Target, methylated-DNA--[protein]-cysteine S-methyltransferase from Periweissella: MQQLYFQTIIWQQIPFTLIANDHALVYISTQKDFQTELTTRYGSVQLAAKATPIISLAITELNNYFKQPSTPFTVPLEPLVATSFQKLVWQGLTTIPVGTTLSYQQLAQQLKRPSSTRAVASAVAKNPFLIMVPCHRIIRNDGQLGQYRSGSTLKAQLLALETSQTNLT

Starting design, a 68-residue minibinder: MESDAEILEKIELLRIIMRVYFREHRGPEARRARRRLRRLYRAARRAGDLRAGFLEFAAALVEVLMNS

Predicted complex (target, then binder):
């Protein structure tokens, strides 16, 4: 049973709980009951509220992203459980530039898996690293935003923030 | 500096974002905001200064999304 640490920041009245071990960020949640979310997905975990160096870095970088979305993320990311296919898909997501989008089919084509669009969409939906692995930049071909783990309003907000390139002081 | 084609792509992405947001937000204030944003969208696409039109539309959409 792995010891995990967490802290929560608020953006636009949405809580972002950053969850890490000693080496890397392992999950980002927007749910009030993130403990149940984690146990449902990963089984029994031990959580402690603590500002570790990893969490402090992740918070700094996420706050910088909200101020200036082109700011890069450097915090190490380590999913608790991932298939090789999920890792391939999530890595592909990181190549999508800020303020741009791909369709699920375009991502599948980029990964040289064009017959696997449904499996790609499933992997995108299971992305544990909201924002930092930018699944919000995948939209459907019919002009709908598609599913997003924290809801379509947050996805719309992130895309609008990135597309406008607003520099607030 | 972004090309006109790149700016137009951003305007269309903002329109997609607007459409999805207002599918879930339908009260009287949301209807007024959608009408205003539709006018700004149309104006942005026709603007002589395409970048200025984009920035006005984008700022208005961000305001609605961040203050609702």
């Amino acid at each position: 049973m792995q010891q995990l640490y967490f802290q929560t920041i608020i953006w636009q009245q949405i809580p972002f709980t950053l969850i890490a071990n000693d080496h890397a960020l392992v999950y980002i949640s927007t749910q009030k009951d993130f403990q149940t979310e984690l146990t449902t997905r990963y089984g029994s975990v031990q959580l402690a509220a603590k500002a570790t160096p990893i969490i402090s870095l992740a918070i700094t970088e996420l706050n910088n992203y909200f101020k200036q979305p082109s700011t890069p993320f450097t915090v190490p990311l380590e999913p608790l459980v991932a298939t090789s296919f999920q890792k391939l898909v999530w890595q592909g997501l990181t190549t999508i530039p800020v303020g741009t989008t791909l369709s699920y089919q375009q991502l599948a084509q980029q990964l040289k898996r064009p017959s696997s669009t449904r499996a790609v969409a499933s992997a995108v939906a299971k992305n544990p690293f909201l924002i930092m692995v930018p699944c919000h930049r995948i939209i459907r071909n019919d002009g709908q935003l598609g599913q997003y783990r924290s809801g379509s309003t947050l996805k719309a907000q992130l895309l609008a923030l990135e597309t406008s390139q607003t520099n607030l002081t | 500096m972004e090309s006109d084609a790149e700016i137009l792509e951003k305007i269309e992405l903002l329109r997609i974002i607007m459409r999805v947001y207002f599918r879930e937000h339908r009260g009287p204030e949301a209807r007024r905001a959608r009408r205003r944003l539709r006018r700004l969208y149309r104006a942005a696409r026709r603007a002589g200064d395409l970048r200025a039109g984009f920035l006005e539309f984008a700022a208005a959409l961000v305001e609605v999304l961040m203050n609702s």

The site centres on a helical stretch of the target from Ser152 to Ser164, bordered by loops around Thr101 and Leu145 and by Trp11 and Gln12. Those last two, and all residues numbered 99 or above, are the target's; the rest are the binder's, which docks through helices 1 and 3.

Every structure and binding outcome here is computed, not measured. Each round is compared with the reference, the best design so far, and substitutions are discarded unless noted.

## Round 1: Ile17

Problem: How is Ile17→Val predicted to affect binding?

Solution: Favourably; binding improves, and this becomes the reference. On helix 1, isoleucine touches the target's Ala156, Leu159 and Ala160. Valine keeps the first two, while the binder's Leu14 picks up Ala160. Losing a carbon may let the helix settle more comfortably against this shallow surface.

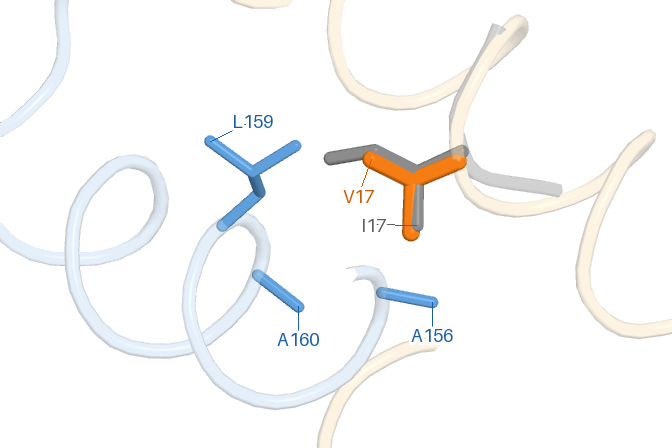
Ile17→Val beside Ala156, Leu159 and Ala160, with the old side chain gray, the new one orange and target residues blue. Here and below, any dashes link polar atoms that lie close in one sampled model; a bond that most other predictions lack is treated as absent in the text.

## Round 2: Lys10

Problem: What is the expected outcome of Lys10→Glu?

Solution: Probably much diminished binding. Lysine, on helix 1, lies against the target's Thr163; with glutamate, the binder cannot be placed reliably. The shorter side chain or reversed charge could be responsible.

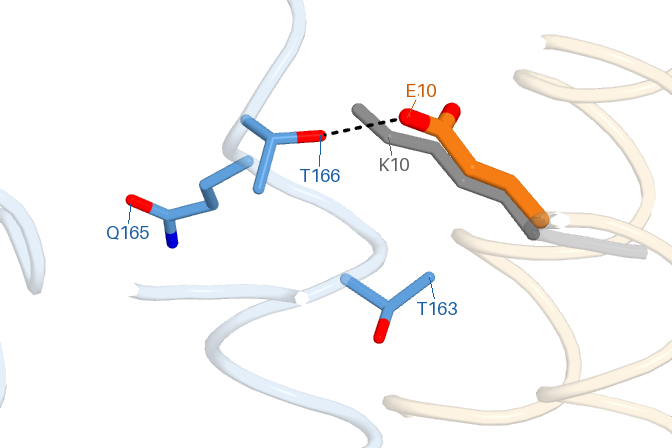
Lys10→Glu near the target's Thr163 and Thr166.

## Round 3: Met66

Problem: Is Met66→Tyr predicted to outperform the reference?

Solution: No, it underperforms badly. Tyrosine keeps methionine's contacts from helix 3 to the target's Trp11, Gln12 and Gln157. New hydrogen bonds join it to Gln157's backbone and Lys10 to Thr166's, but Arg23 loses its bond to Gln144 and Val62 leaves Ala160. The rigid ring may disturb the wider fit.

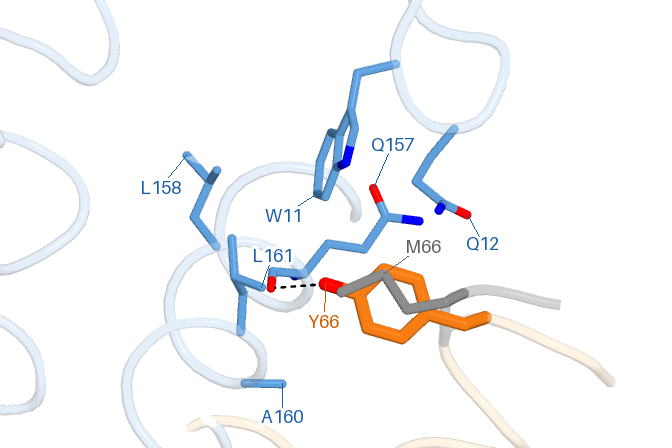
Met66→Tyr with the target's Trp11, Gln12 and Gln157.

## Round 4: Leu14

Problem: Is modelled binding stronger or weaker with Leu14→Val?

Solution: Much weaker. Leucine reaches from helix 1 to the target's Ala160 and Thr163, whereas valine yields no dependable complex. Valine is shorter and less suited to helices, and either might matter.

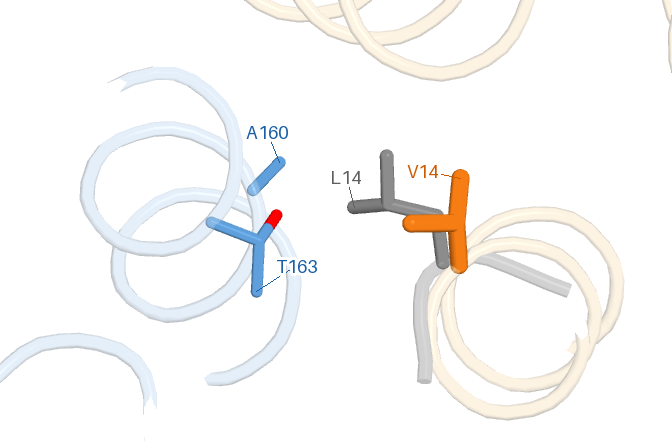
Leu14→Val beside the target's Ala160 and Thr163.

## Round 5: Leu13

Problem: Suppose the budget covers only predicted improvements. Does Leu13→Met qualify?

Solution: It doesn't; predicted binding falls sharply. Both side chains extend from helix 1 to the target's Thr101 and Thr163, so the contacts don't explain the loss. Leucine's branched shape may simply fit better.

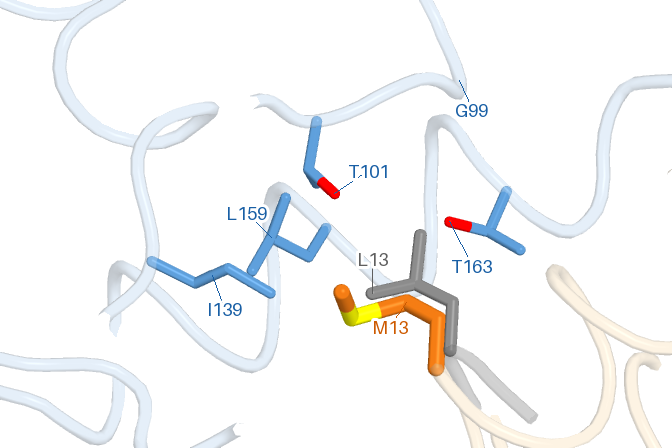
Leu13→Met with the target's Thr101 and Thr163.

## Round 6: Glu24

Problem: Is Glu24→Leu enhancing, neutral or detrimental for predicted affinity?

Solution: Detrimental. Glutamate, late in helix 1, hydrogen-bonds to the target's Ser152 and Thr153. Leucine only rests against Ser152, which likely leaves two polar residues without their partner.

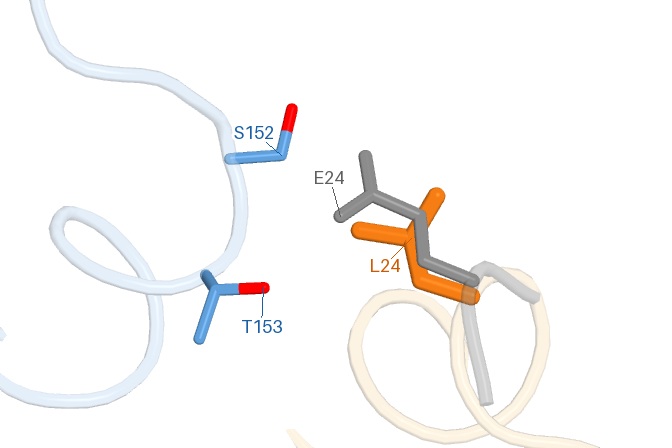
Glu24→Leu beside the target's Ser152 and Thr153.

## Round 7: Leu65

Problem: What does Leu65→Ser do to computed binding?

Solution: Binding suffers heavily. The backbone hydrogen bond from helix 3 to the target's Gln157 survives, but leucine's side-chain contacts with Ala156 and Gln157 vanish. Leu14 also loses Ala160, though Met66 gains Leu161. Serine seems too small and polar to cover this patch.

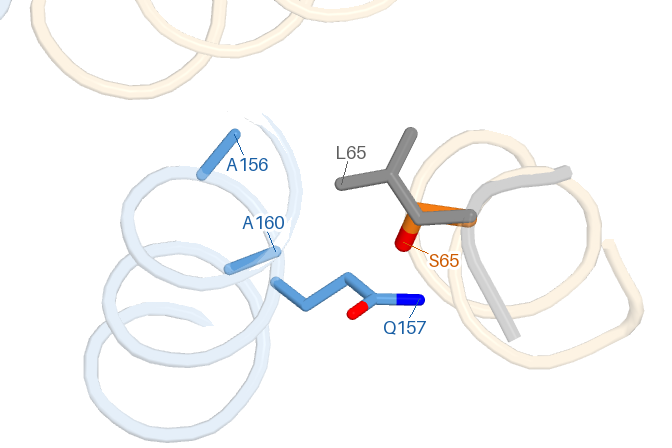
Leu65→Ser with the target's Ala156 and Gln157.

## Round 8: Ile16, Val17, His25 and Phe54

Problem: What should we expect from Ile16→Leu, Val17→Phe, His25→Arg and Phe54→Leu together?

Solution: Probably far poorer binding. In the reference, Ile16 meets the target's Gly143, Val17 meets Ala156 and Leu159, the loop residue His25 meets Thr153, and Phe54 meets Thr163. The variant has no trustworthy placement, and this round cannot single out a cause.

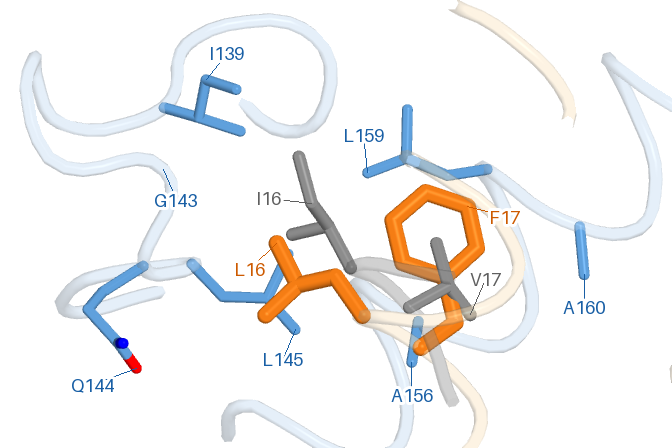
Val17→Phe and Ile16→Leu near the target's Gly143, Ala156 and Leu159.

## Round 9: Leu13

Problem: Does Leu13→Ser beat the reference in predicted binding?

Solution: No, it falls far behind. Leucine spans the target's Thr101 and Thr163, while serine leaves the docking uncertain. Taken with methionine, this suggests that both nonpolar bulk and shape count here.

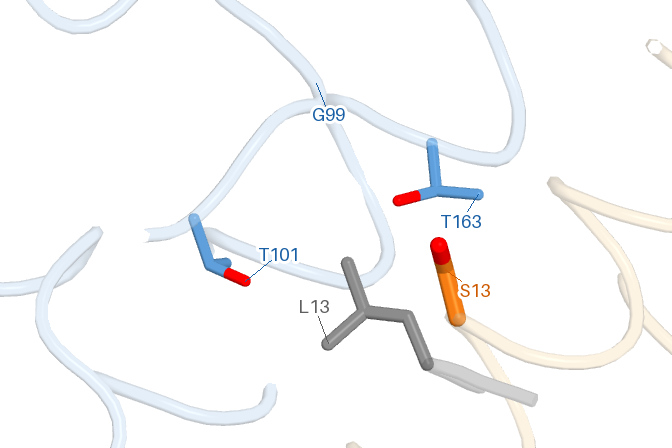
Leu13→Ser near the target's Thr101 and Thr163.

## Round 10: Glu24

Problem: Stronger or weaker: which describes predicted binding with Glu24→Lys?

Solution: Weaker. Lysine keeps a hydrogen bond to the target's Ser152 but loses Thr153. Neither it nor leucine engages both residues, as glutamate's forked carboxylate does, which plausibly explains both losses.

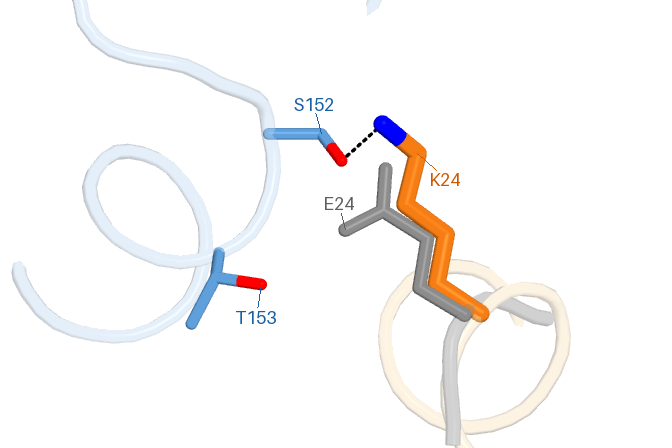
Glu24→Lys beside the target's Ser152 and Thr153.

## Round 11: Val17

Problem: If only predicted gains earn a place, does Val17→Phe make the cut?

Solution: It doesn't; predicted binding drops steeply. Valine nestles against the target's Ala156 and Leu159, but phenylalanine gives no convincing arrangement. With valine ahead of isoleucine too, space looks tight. This substitution alone could account for round 8, leaving the other three unjudged.

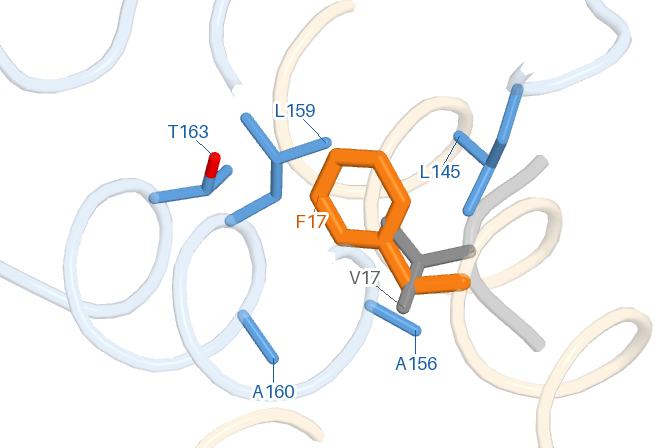
Val17→Phe near the target's Ala156, Leu159 and Ala160.

## Round 12: Ala58

Problem: How would you classify Ala58→Leu for modelled affinity?

Solution: Strongly detrimental. This helix 3 position still touches the target's Ser164, but the binder shifts. Leu13 loses Thr163, Leu14 loses Ala160, and Ile16 trades Gly143 for Ile139, while Val20 and Glu24 come to rest against Ser152. The added bulk probably levers the binder out of place.

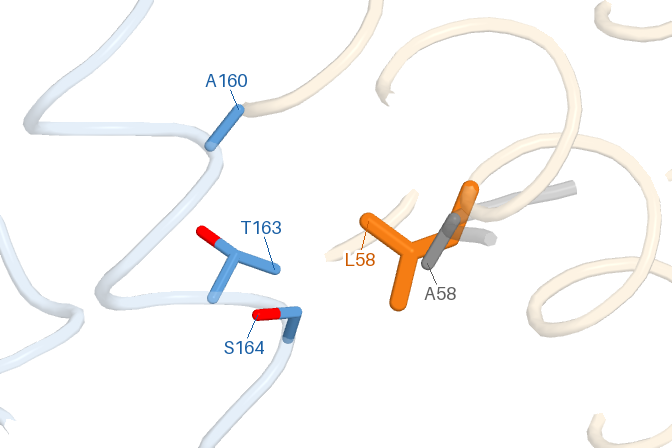
Ala58→Leu with the target's Ala160, Thr163 and Ser164.

## Round 13: Phe54

Problem: Characterise the predicted effect of Phe54→Tyr.

Solution: Unfavourable, by a wide margin. Phenylalanine, on helix 3, leans on the target's Thr163; tyrosine instead hydrogen-bonds to that residue's backbone. Ile16 gains Leu145, but Leu65 loses Ala156. Accommodating the hydroxyl may cost more in fit than the bond repays.

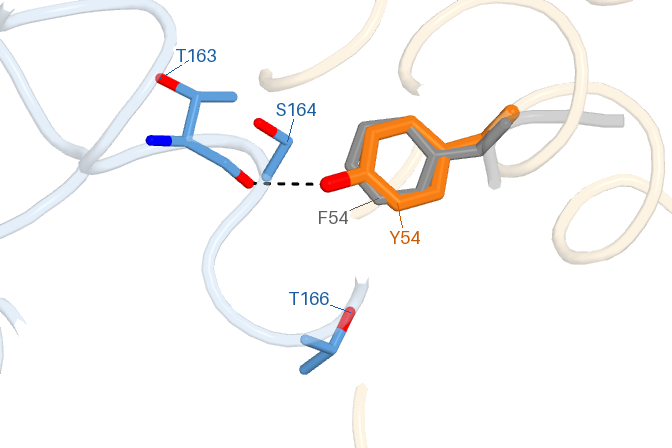
Phe54→Tyr beside the target's Thr163 and Ser164.

## Round 14: Val20

Problem: What binding outcome is expected for Val20→Gly?

Solution: Probably much improved binding, making this the new reference. Valine, on helix 1, presses against the target's Leu145, while glycine only grazes Leu145 and Ser152. Less contact does not itself explain a gain, and glycine usually destabilises helices. Perhaps removing the side chain relieves crowding.

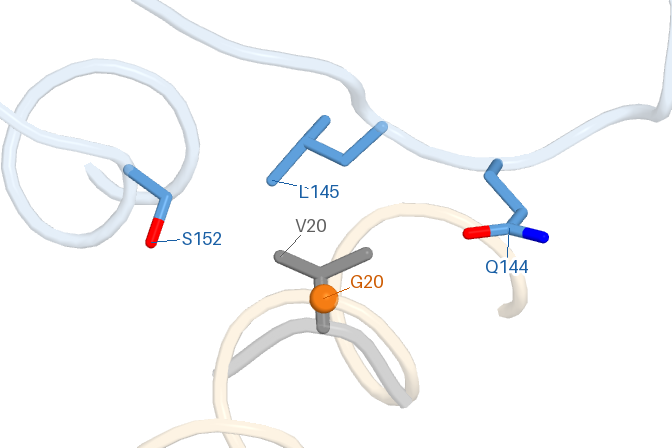
Val20→Gly near the target's Leu145 and Ser152.

## Round 15: Glu9, Glu29, Leu55 and Val62

Problem: Are Glu9→Arg, Glu29→Arg, Leu55→Glu and Val62→Leu together predicted to outperform the reference?

Solution: Yes, and all four carry forward. On helix 1, Arg9 hydrogen-bonds to the backbone of the target's Gly99, where glutamate had no lasting contact. On helix 3, Leu62 keeps valine's Ala160 contact and adds Ser164. Positions 29 and 55 have no consistent partner before or after. The longer reach at 9 and 62 may help, but no substitution can be credited individually.

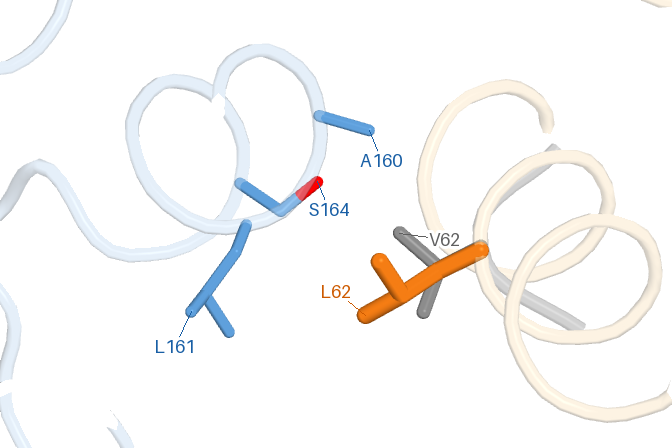
Val62→Leu with the target's Ala160, Leu161 and Ser164.

## Round 16: Lys10

Problem: Does Lys10→Leu make computed binding stronger or weaker?

Solution: Far weaker. In the current reference, lysine touches the target's Thr163 and Thr166 and hydrogen-bonds to the latter. Leucine retains only Thr163, while Leu14 loses Ala160 and Arg23 loses its bond to Gln144. Lysine's long chain and amine appear to steady the wider interface.

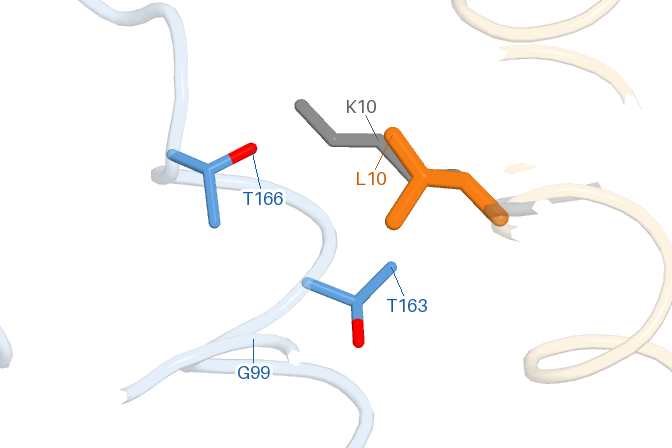
Lys10→Leu beside the target's Thr163 and Thr166.

## Round 17: Lys10

Problem: On a budget reserved for predicted improvements, does Lys10→Met qualify?

Solution: It doesn't; predicted binding goes down. Methionine keeps the target's Thr163 and reaches Leu168, as does the binder's Glu2, but Thr166 is lost. Its unbranched chain may mimic lysine better than leucine or glutamate does, yet all three lack the amine.

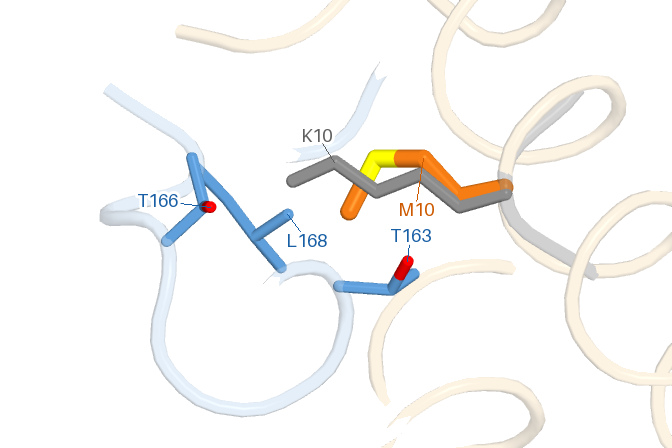
Lys10→Met with the target's Thr163, Thr166 and Leu168.

## What the target wants

The best design comes from round 15 and carries Glu9→Arg, Ile17→Val, Val20→Gly, Glu29→Arg, Leu55→Glu and Val62→Leu. It is predicted to bind far better than the starting design, with a confidently modelled interface.

Final design: MESDAEILRKIELLRIVMRGYFREHRGPRARRARRRLRRLYRAARRAGDLRAGFEEFAAALLEVLMNS

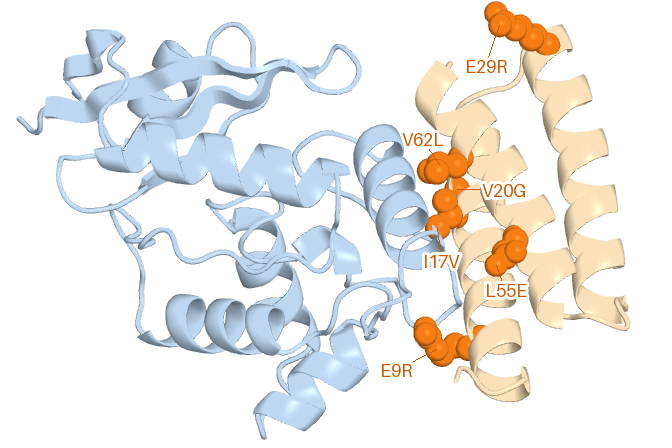
The whole final complex, with the target pale blue, the binder pale orange and side chains that differ from the start as orange spheres.

The predictions favour a closely fitted nonpolar face against the target's helix. Binder Leu14 and Phe54 cover Thr163, Leu13 meets Thr101, and Val17 sits on Ala156 and Leu159. Leu65 and the flexible Met66 flank Gln157. Small residues are preferred where room seems scarce: valine at 17, glycine at 20 and alanine at 58.

At the edges, the predictions favour polar partners, with Lys10 bonding to Thr166 and Glu24 to Ser152. Arg9 and Leu62 add contacts but are supported only as part of a group.

They argue against extra bulk at 17 or 58, shrinking the leucines at 13, 14 or 65, and replacing Lys10 or Glu24 with nonpolar or oppositely charged residues. They also disfavour tyrosine at 54 or 66, where a new hydrogen bond comes with lost contacts elsewhere.